Client: How does a nanobody cover a patch where greasy leucines and methionines lie beside glutamines, charged side chains and exposed backbone? The target is a STAS domain-containing protein from Alphaproteobacteria, and numbering runs sequentially along each chain, not by an antibody scheme.

The target is: MTDAIELPSVLDLVAAPGLLENFLQRRGHDLILDAGQVQRVGGQCLQVLLAAHAAWAADGHNLLLQNPSEPFIDMLALMGLSPDELTHHVSAKNGETEQ

The starting nanobody is: QVQLQESGGGLVQPGGSLRLSCAASGFIFEDDGMFWVRQAPEKGLEWVSTINWDGSITYYKDSVKGRFTVSRDNAKNTLYLQMNSLKPEDAAQYYCARMHNDDEDYSSLEYRGQGTQVTVSS

In silico complex, binder last:
């Protein structure tokens, strides 16, 4: 079962605890993030997103990003990040496994 | 007036090690997460590593994981990057940076230093 989270439009200091709680509640399962409404990303929320990437990669589950808004992409680029660096794709293993 | 000053860069051979430092002033260092980013000539800015406010949680770009270690000493207002097993693709200008949470004009790179050059001979 794949859960989905719609990221709020403002990912600031106030939003960071709620974002973390959402990830903790869904850890251990595949997850889709919808970034289509995001207008701003602050440093604390960016660290929460990077923490989620690390956790999902360690667990071996998909963490996928949909509809990244232009402001979301632009703000990540200020730190040299692309949206792909926030995701983890288990499906990349299909190219390396014998099926 | 936030000031960040990177140091410790230099010329090394492939497989070598360097330890970068970032001296911080003008803000409460121990309240902020910190970033290492780098830029090679004619390339875009590239994220390298992130560390939270007390140093208990660290994250790395996949290409440096296992080779680089970020750390901080909040008593000295200093951020570190230990770089081991250096490769030619690691050659770049390295910067430490912080990102504001409350600034509507946001710019994490508004508060980076002049950088320190890492060159890996070939």
């Amino acid at each position: 079962m794949t859960d989905a989270i719609e990221l709020p439009s403002v990912l600031d200091l106030v939003a960071a605890p709620g974002l973390l709680e959402n990830f903790l509640q869904r850890r251990g399962h595949d997850l889709i993030l919808d970034a289509g409404q995001v207008q701003r990303v602050g440093g604390q929320c960016l660290q929460v997103l990077l923490a989620a990437h690390a956790a999902w990669a360690a667990d071996g589950h998909n963490l996928l990003l949909q509809n990244p808004s232009e402001p979301f992409i632009d703000m990540l680029a200020l730190m040299g990040l692309s949206p792909d660096e926030l995701t983890h794709h288990v499906s990349a293993k299909n190219g390396e496994t014998e099926q | 007036q936030v000031q960040l000053q990177e140091s410790g860069g230099g010329l090394v051979q492939p497989g070598g090690s360097l330890r970068l430092s970032c001296a911080a002033s003008g803000f409460i260092f121990e309240d902020d997460g910190m970033f290492w980013v780098r830029q090679a000539p004619e390339k875009g800015l590239e994220w390298v590593s992130t560390i939270n406010w007390d140093g208990s949680i660290t994250y790395y770009k996949d290409s440096v994981k296992g080779r680089f270690t970020v750390s901080r000493d909040n008593a000295k207002n200093t951020l570190y990057l230990q770089m081991n097993s250096l490769k030619p693709e690691d050659a770049a200008q390295y910067y430490c940076a912080r990102m504001h949470n409350d600034d509507e004009d946001y710019s994490s790179l508004e508060y980076r230093g002049q950088g320190t050059q890492v060159t890996v001979s070939s």

Consultant: It has to bury the greasy surface without leaving polar groups short of partners. Each effect here reflects how a predicted interface is rated, so structures and outcomes alike are computed, not measured.

Client: What does G33L do in the binder's CDR1?

Consultant: The modelled interface deteriorates. Glycine only grazes target Q47, and with leucine the binder has no reliable placement. Added bulk or reduced backbone freedom may be awkward in this sequence background.

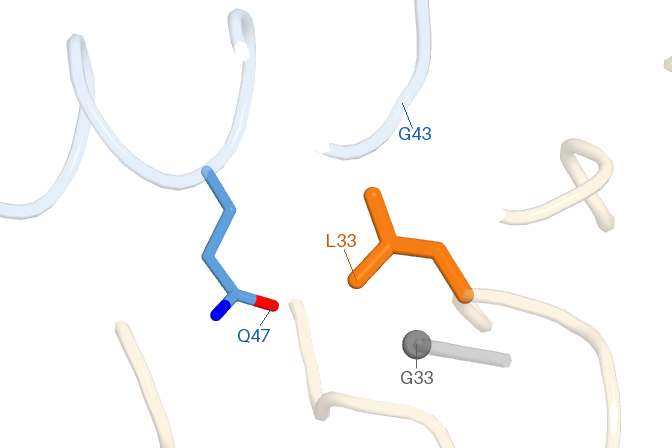
Binder G33L beside target G43 and Q47, with the old side chain gray, the new one orange and target residues blue. These views use one predicted model apiece and draw its polar contacts as dashes; the text follows the consensus of the predictions, so the two can differ.

Client: And Y106F, in CDR3?

Consultant: It deteriorates sharply. The tyrosine rests against target M75 and L78, while the phenylalanine variant cannot be placed with confidence. Only a hydroxyl is removed, which suggests that it matters, perhaps for the loop's shape.

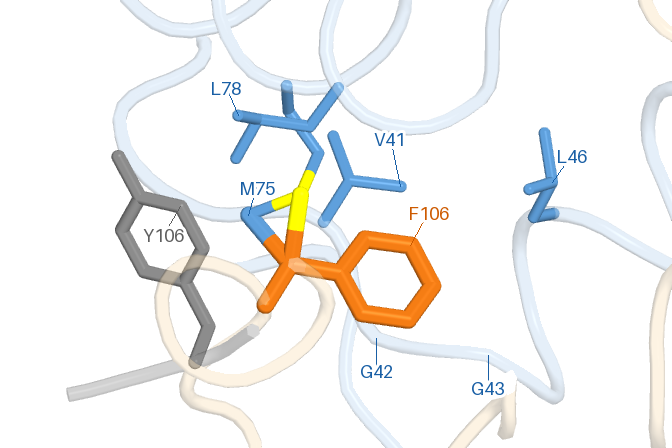
Binder Y106F with target residues including L46, M75 and L78.

Client: What about N101H in the same loop?

Consultant: This mutation also brings a large deterioration. Asparagine touches target L13 and Q44 and hydrogen bonds to the backbone of G43 and Q44. Histidine yields no dependable pose, possibly because its ring fits poorly so close to the target's main chain.

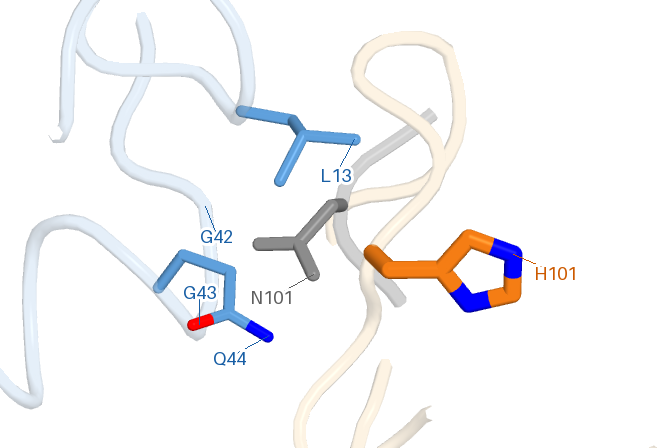
Binder N101H near target L13, G42, G43 and Q44.

Client: How does I51A fare in CDR2?

Consultant: The modelled interface deteriorates greatly. I51 hydrogen bonds to target Q47 through its backbone, which alanine could also do, yet the placement becomes uncertain. The contacts don't explain this.

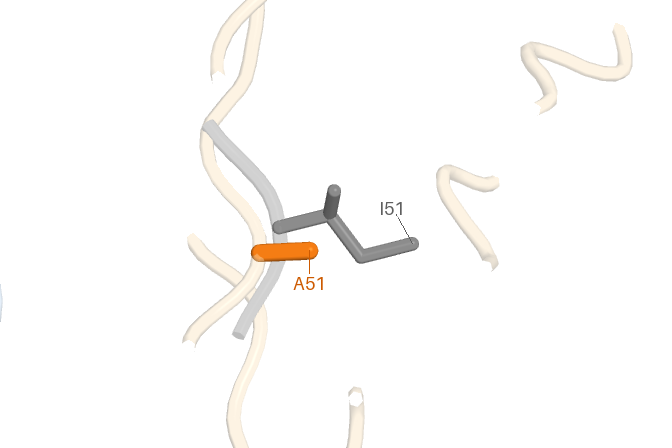
Binder I51A, with no target residue close enough to be drawn.

Client: Suppose F35Y in CDR1 comes with T50N in CDR2.

Consultant: The interface deteriorates in the model. Binder F35 lies against target L46 and M79, and binder T50 against target Q47 and L50, but the variant has no trustworthy pose. Extra polarity may suit this greasy patch poorly, though neither mutation can be blamed alone.

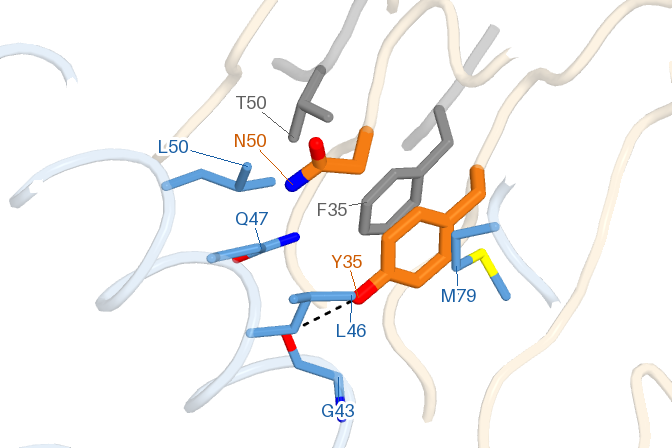
Binder F35Y and T50N with target G43, L46, Q47, L50 and M79.

Client: What if Y106F is paired with S108W in CDR3?

Consultant: There is a steep deterioration. Binder S108 has no lasting target contact, and Y106's packing against target M75 and L78 gives way to an uncertain pose. Tryptophan fails to rescue Y106F, and its own effect is unknown.

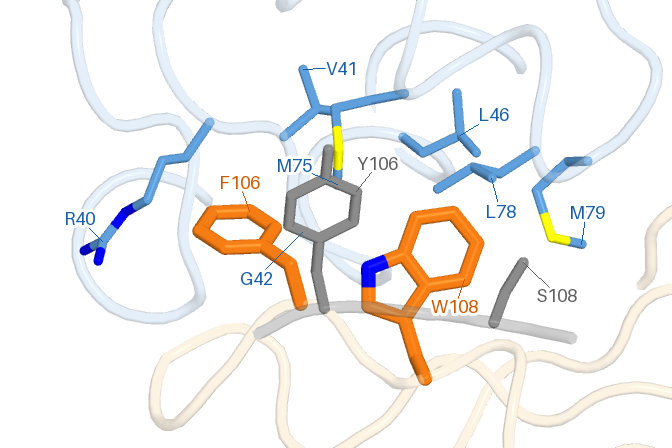
Binder Y106F and S108W with target residues including R40, M75, L78 and M79.

Client: What happens with D103P, also in CDR3?

Consultant: The modelled interface improves, and this variant replaces the start as the working design. Aspartate has no consistent partner, whereas proline sits against target R40. Proline also restricts the backbone, which may hold the loop in a useful shape.

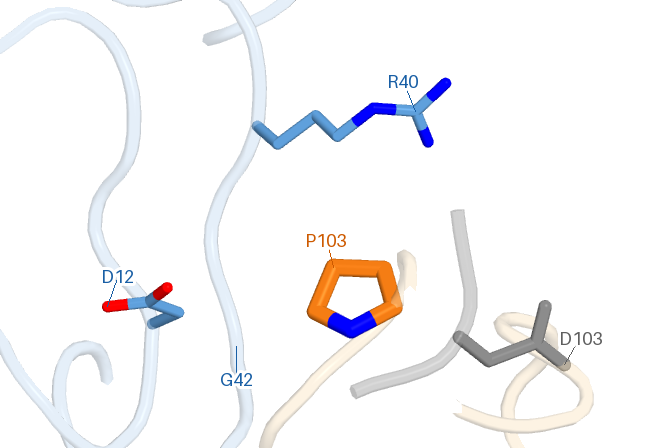
Binder D103P near target D12, R40 and G42.

Client: And Y59F in CDR2?

Consultant: Against the new working design, the interface deteriorates severely. Tyrosine lies along target L50, A51 and A54, and phenylalanine leaves the binder without a convincing placement. Those nonpolar contacts don't account for the loss, but the hydroxyl may need to reach water or a polar neighbour.

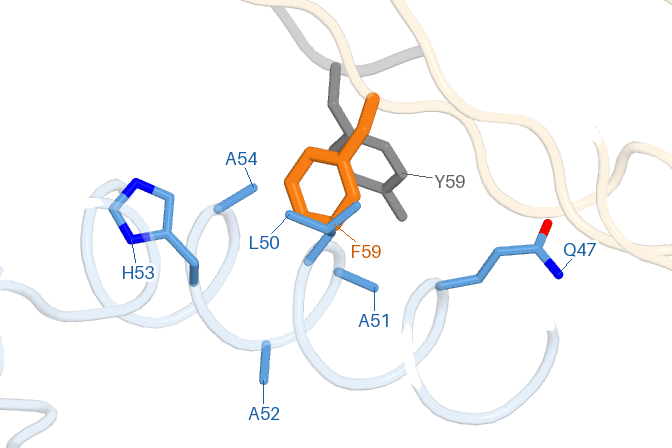
Binder Y59F with target residues including Q47, L50, A51 and A54.

Client: How about M99E in CDR3?

Consultant: A large deterioration follows. Methionine nestles against target G43, L46 and M79, while glutamate gives no reliable pose. The likely cost is burying a charge where nothing can compensate for it.

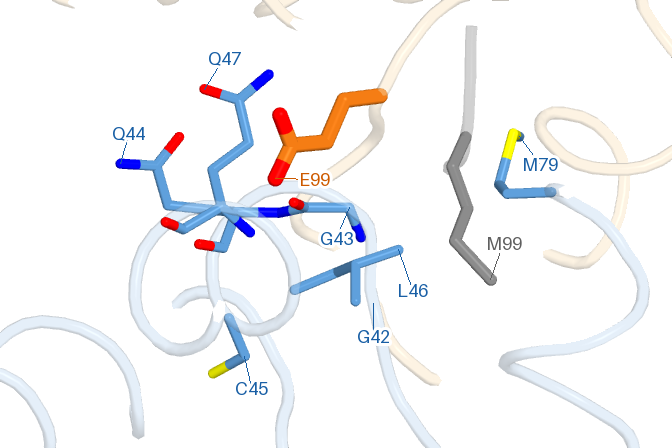
Binder M99E, laid onto the earlier design's pose, with target residues including G43, L46 and M79.

Client: What does T58N do in CDR2?

Consultant: The modelled interface deteriorates. Neither residue holds a target contact, so the effect seems indirect. Binder T50 gains a hydrogen bond to target Q47, but CDR3 loses bonds from H100 to the backbone of target G43, and from N101 to that of target L13 and Q44.

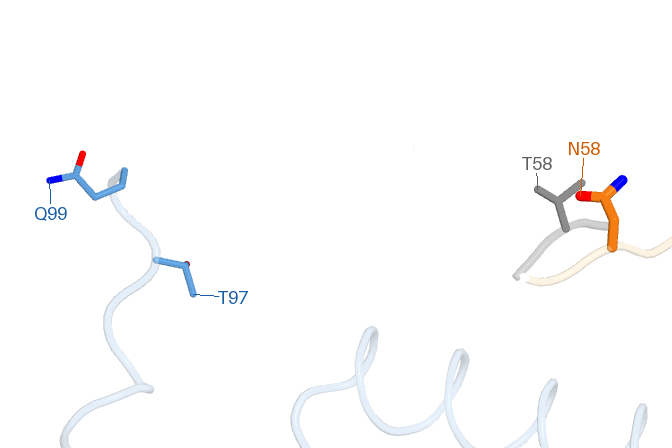
Binder T58N with target T97 and Q99.

Client: And L109S in CDR3?

Consultant: It improves the modelled interface and joins the working design. Leucine has no stable contact, and serine just brushes target M75 and L78. So light a touch explains little, although a smaller, polar residue might let the loop settle better.

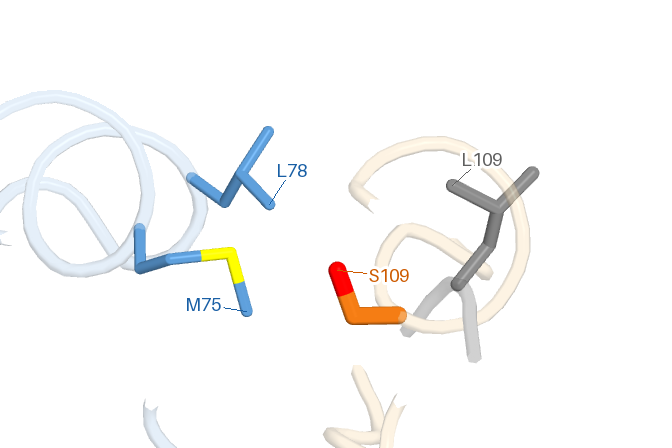
Binder L109S beside target M75 and L78.

Client: What comes of G33L in CDR1 together with I51T in CDR2?

Consultant: The interface improves in the model, and both are carried forward. Where glycine only skims target Q47, leucine covers G43, L46 and Q47, while binder position 51 gives up its faint touch on Q47. Binder Y59 now meets Q47 too, and N101 trades its earlier bond to target Q44 for backbone-to-backbone hydrogen bonds with G43 and Q44. Binder W47 loses contact with target L50, and binder T50 with target Q47.

Leucine plausibly fills a gap, but alone it sets the starting design back. The difference could lie in I51T, D103P or L109S, so neither member of the pair gets sole credit.

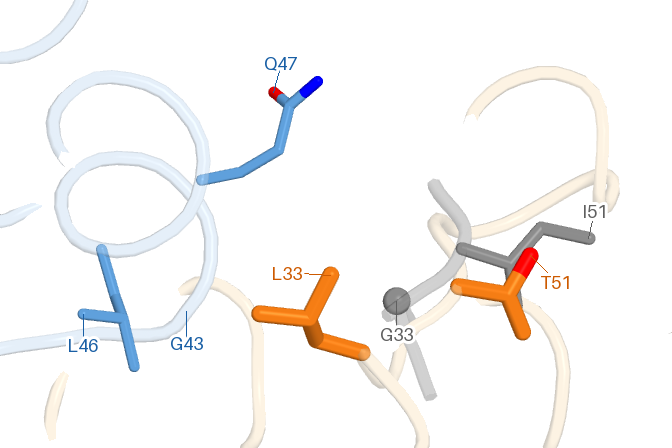
Binder G33L and I51T with target G43, L46 and Q47.

Client: What about N101D in CDR3?

Consultant: The modelled interface deteriorates sharply, and the pose shifts. Aspartate leaves target L13 for G42 and G43, though it still hydrogen bonds to the backbone of G43 and Q44. Binder H100 loses its backbone bond to G43, and binder A97 and M99 part from target M79 and M75, respectively. New contacts from binder W47, E110 and R112 don't compensate. Since histidine also fares badly, both asparagine's size and its neutral amide probably matter.

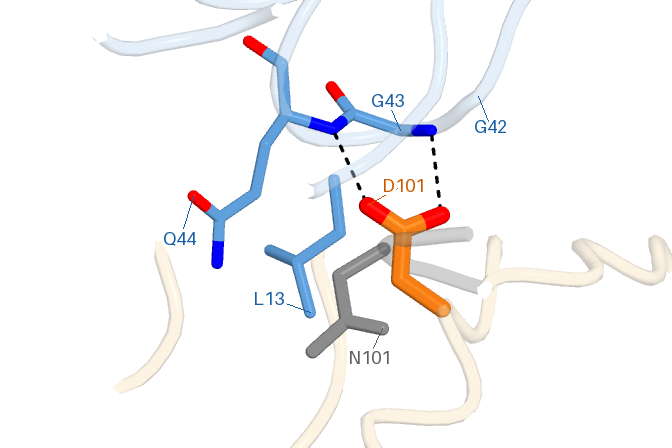
Binder N101D near target L13, G42, G43 and Q44.

Client: How does F35M fare in CDR1?

Consultant: It makes the modelled interface deteriorate. Phenylalanine spans target L46 and M79, whereas methionine reaches only M79, and binder A97 loses its own contact with M79. A flat, nonpolar ring seems to fill this space better than a flexible chain.

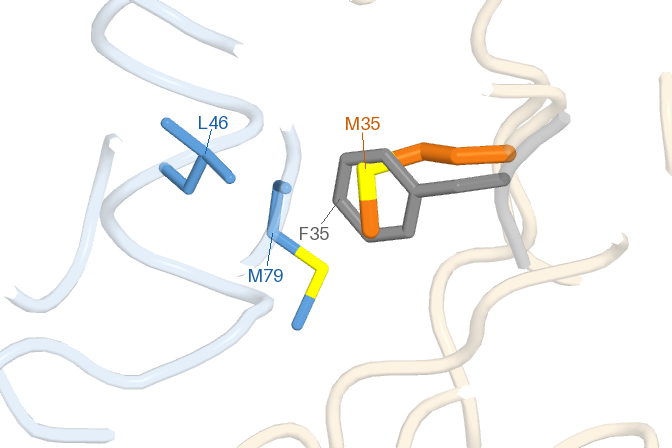
Binder F35M beside target L46 and M79.

Client: And I57E in CDR2?

Consultant: The modelled interface improves, so the working design takes on the glutamate. Both side chains only graze target Q47, so the contacts offer no explanation. A charged residue may simply be more comfortable at the rim.

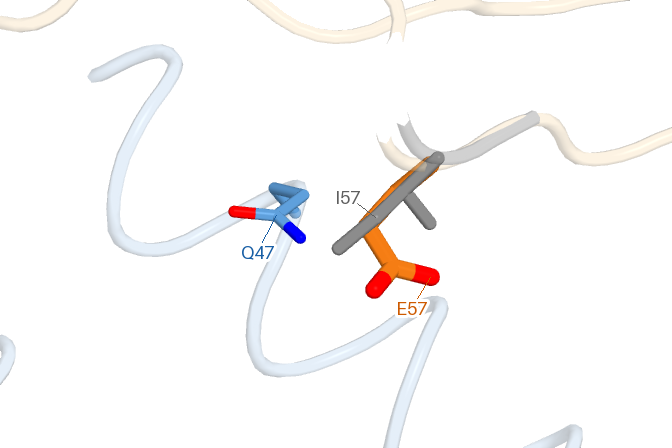
Binder I57E beside target Q47.

Client: What does D102W do in CDR3?

Consultant: The interface deteriorates in the model. Aspartate sits near the like charge of target D12, but it touches L13 and hydrogen bonds to its backbone. Tryptophan spreads over target D12, L13 and V14 without that bond, and binder N101 loses its backbone bond to target Q44. The hydrogen bonds appear to outweigh added surface and relief from repulsion.

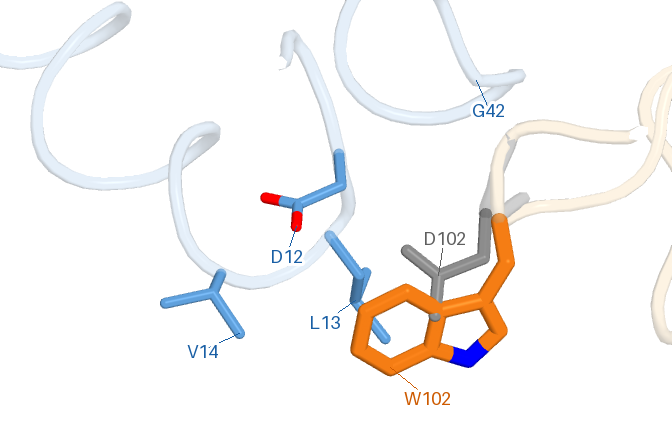
Binder D102W with target D12, L13, V14 and G42.

Client: Which design is best overall?

Consultant: The one carrying G33L, I51T, I57E, D103P and L109S. Its interface is confidently predicted and greatly improved over the start.

Its sequence is: QVQLQESGGGLVQPGGSLRLSCAASGFIFEDDLMFWVRQAPEKGLEWVSTTNWDGSETYYKDSVKGRFTVSRDNAKNTLYLQMNSLKPEDAAQYYCARMHNDPEDYSSSEYRGQGTQVTVSS

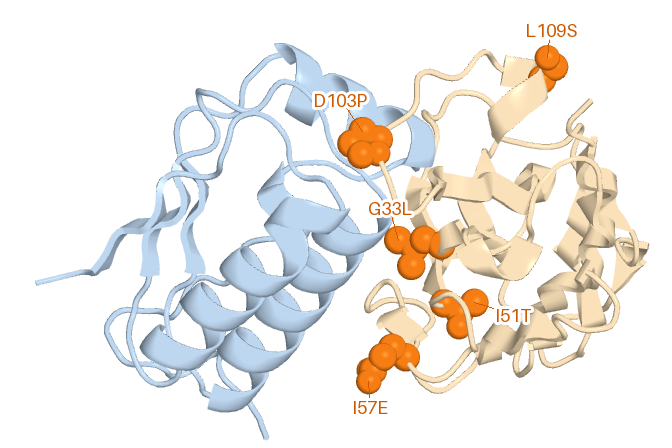
The whole final complex, with the target pale blue, the binder pale orange and side chains that differ from the start as orange spheres.

Client: So what does this target want from a binder?

Consultant: The predictions favor a nonpolar core, with binder L33, F35 and M99 over target L46, and binder F35, V37, A97, M99 and Y111 around target M79. L33 is supported only alongside T51, P103 and S109. They also favor tyrosine at binder 106, against target M75, and at 59, which hydrogen bonds to target Q47 in the final complex. In the framework, W47 pairs with the backbone of target G80, and K61 forms a salt bridge with target E85.

CDR3 does best when H100, N101 and D102 hydrogen bond to the target's backbone at G43, Q44 and L13, with proline at 103 against target R40. Polar residues suit binder 57 and 109 at the edge. In the binder, the predictions argue against a charge at 99, histidine or aspartate at 101, tryptophan at 102, methionine at 35, alanine at 51, asparagine at 58, and removing the hydroxyl from Y59 or Y106.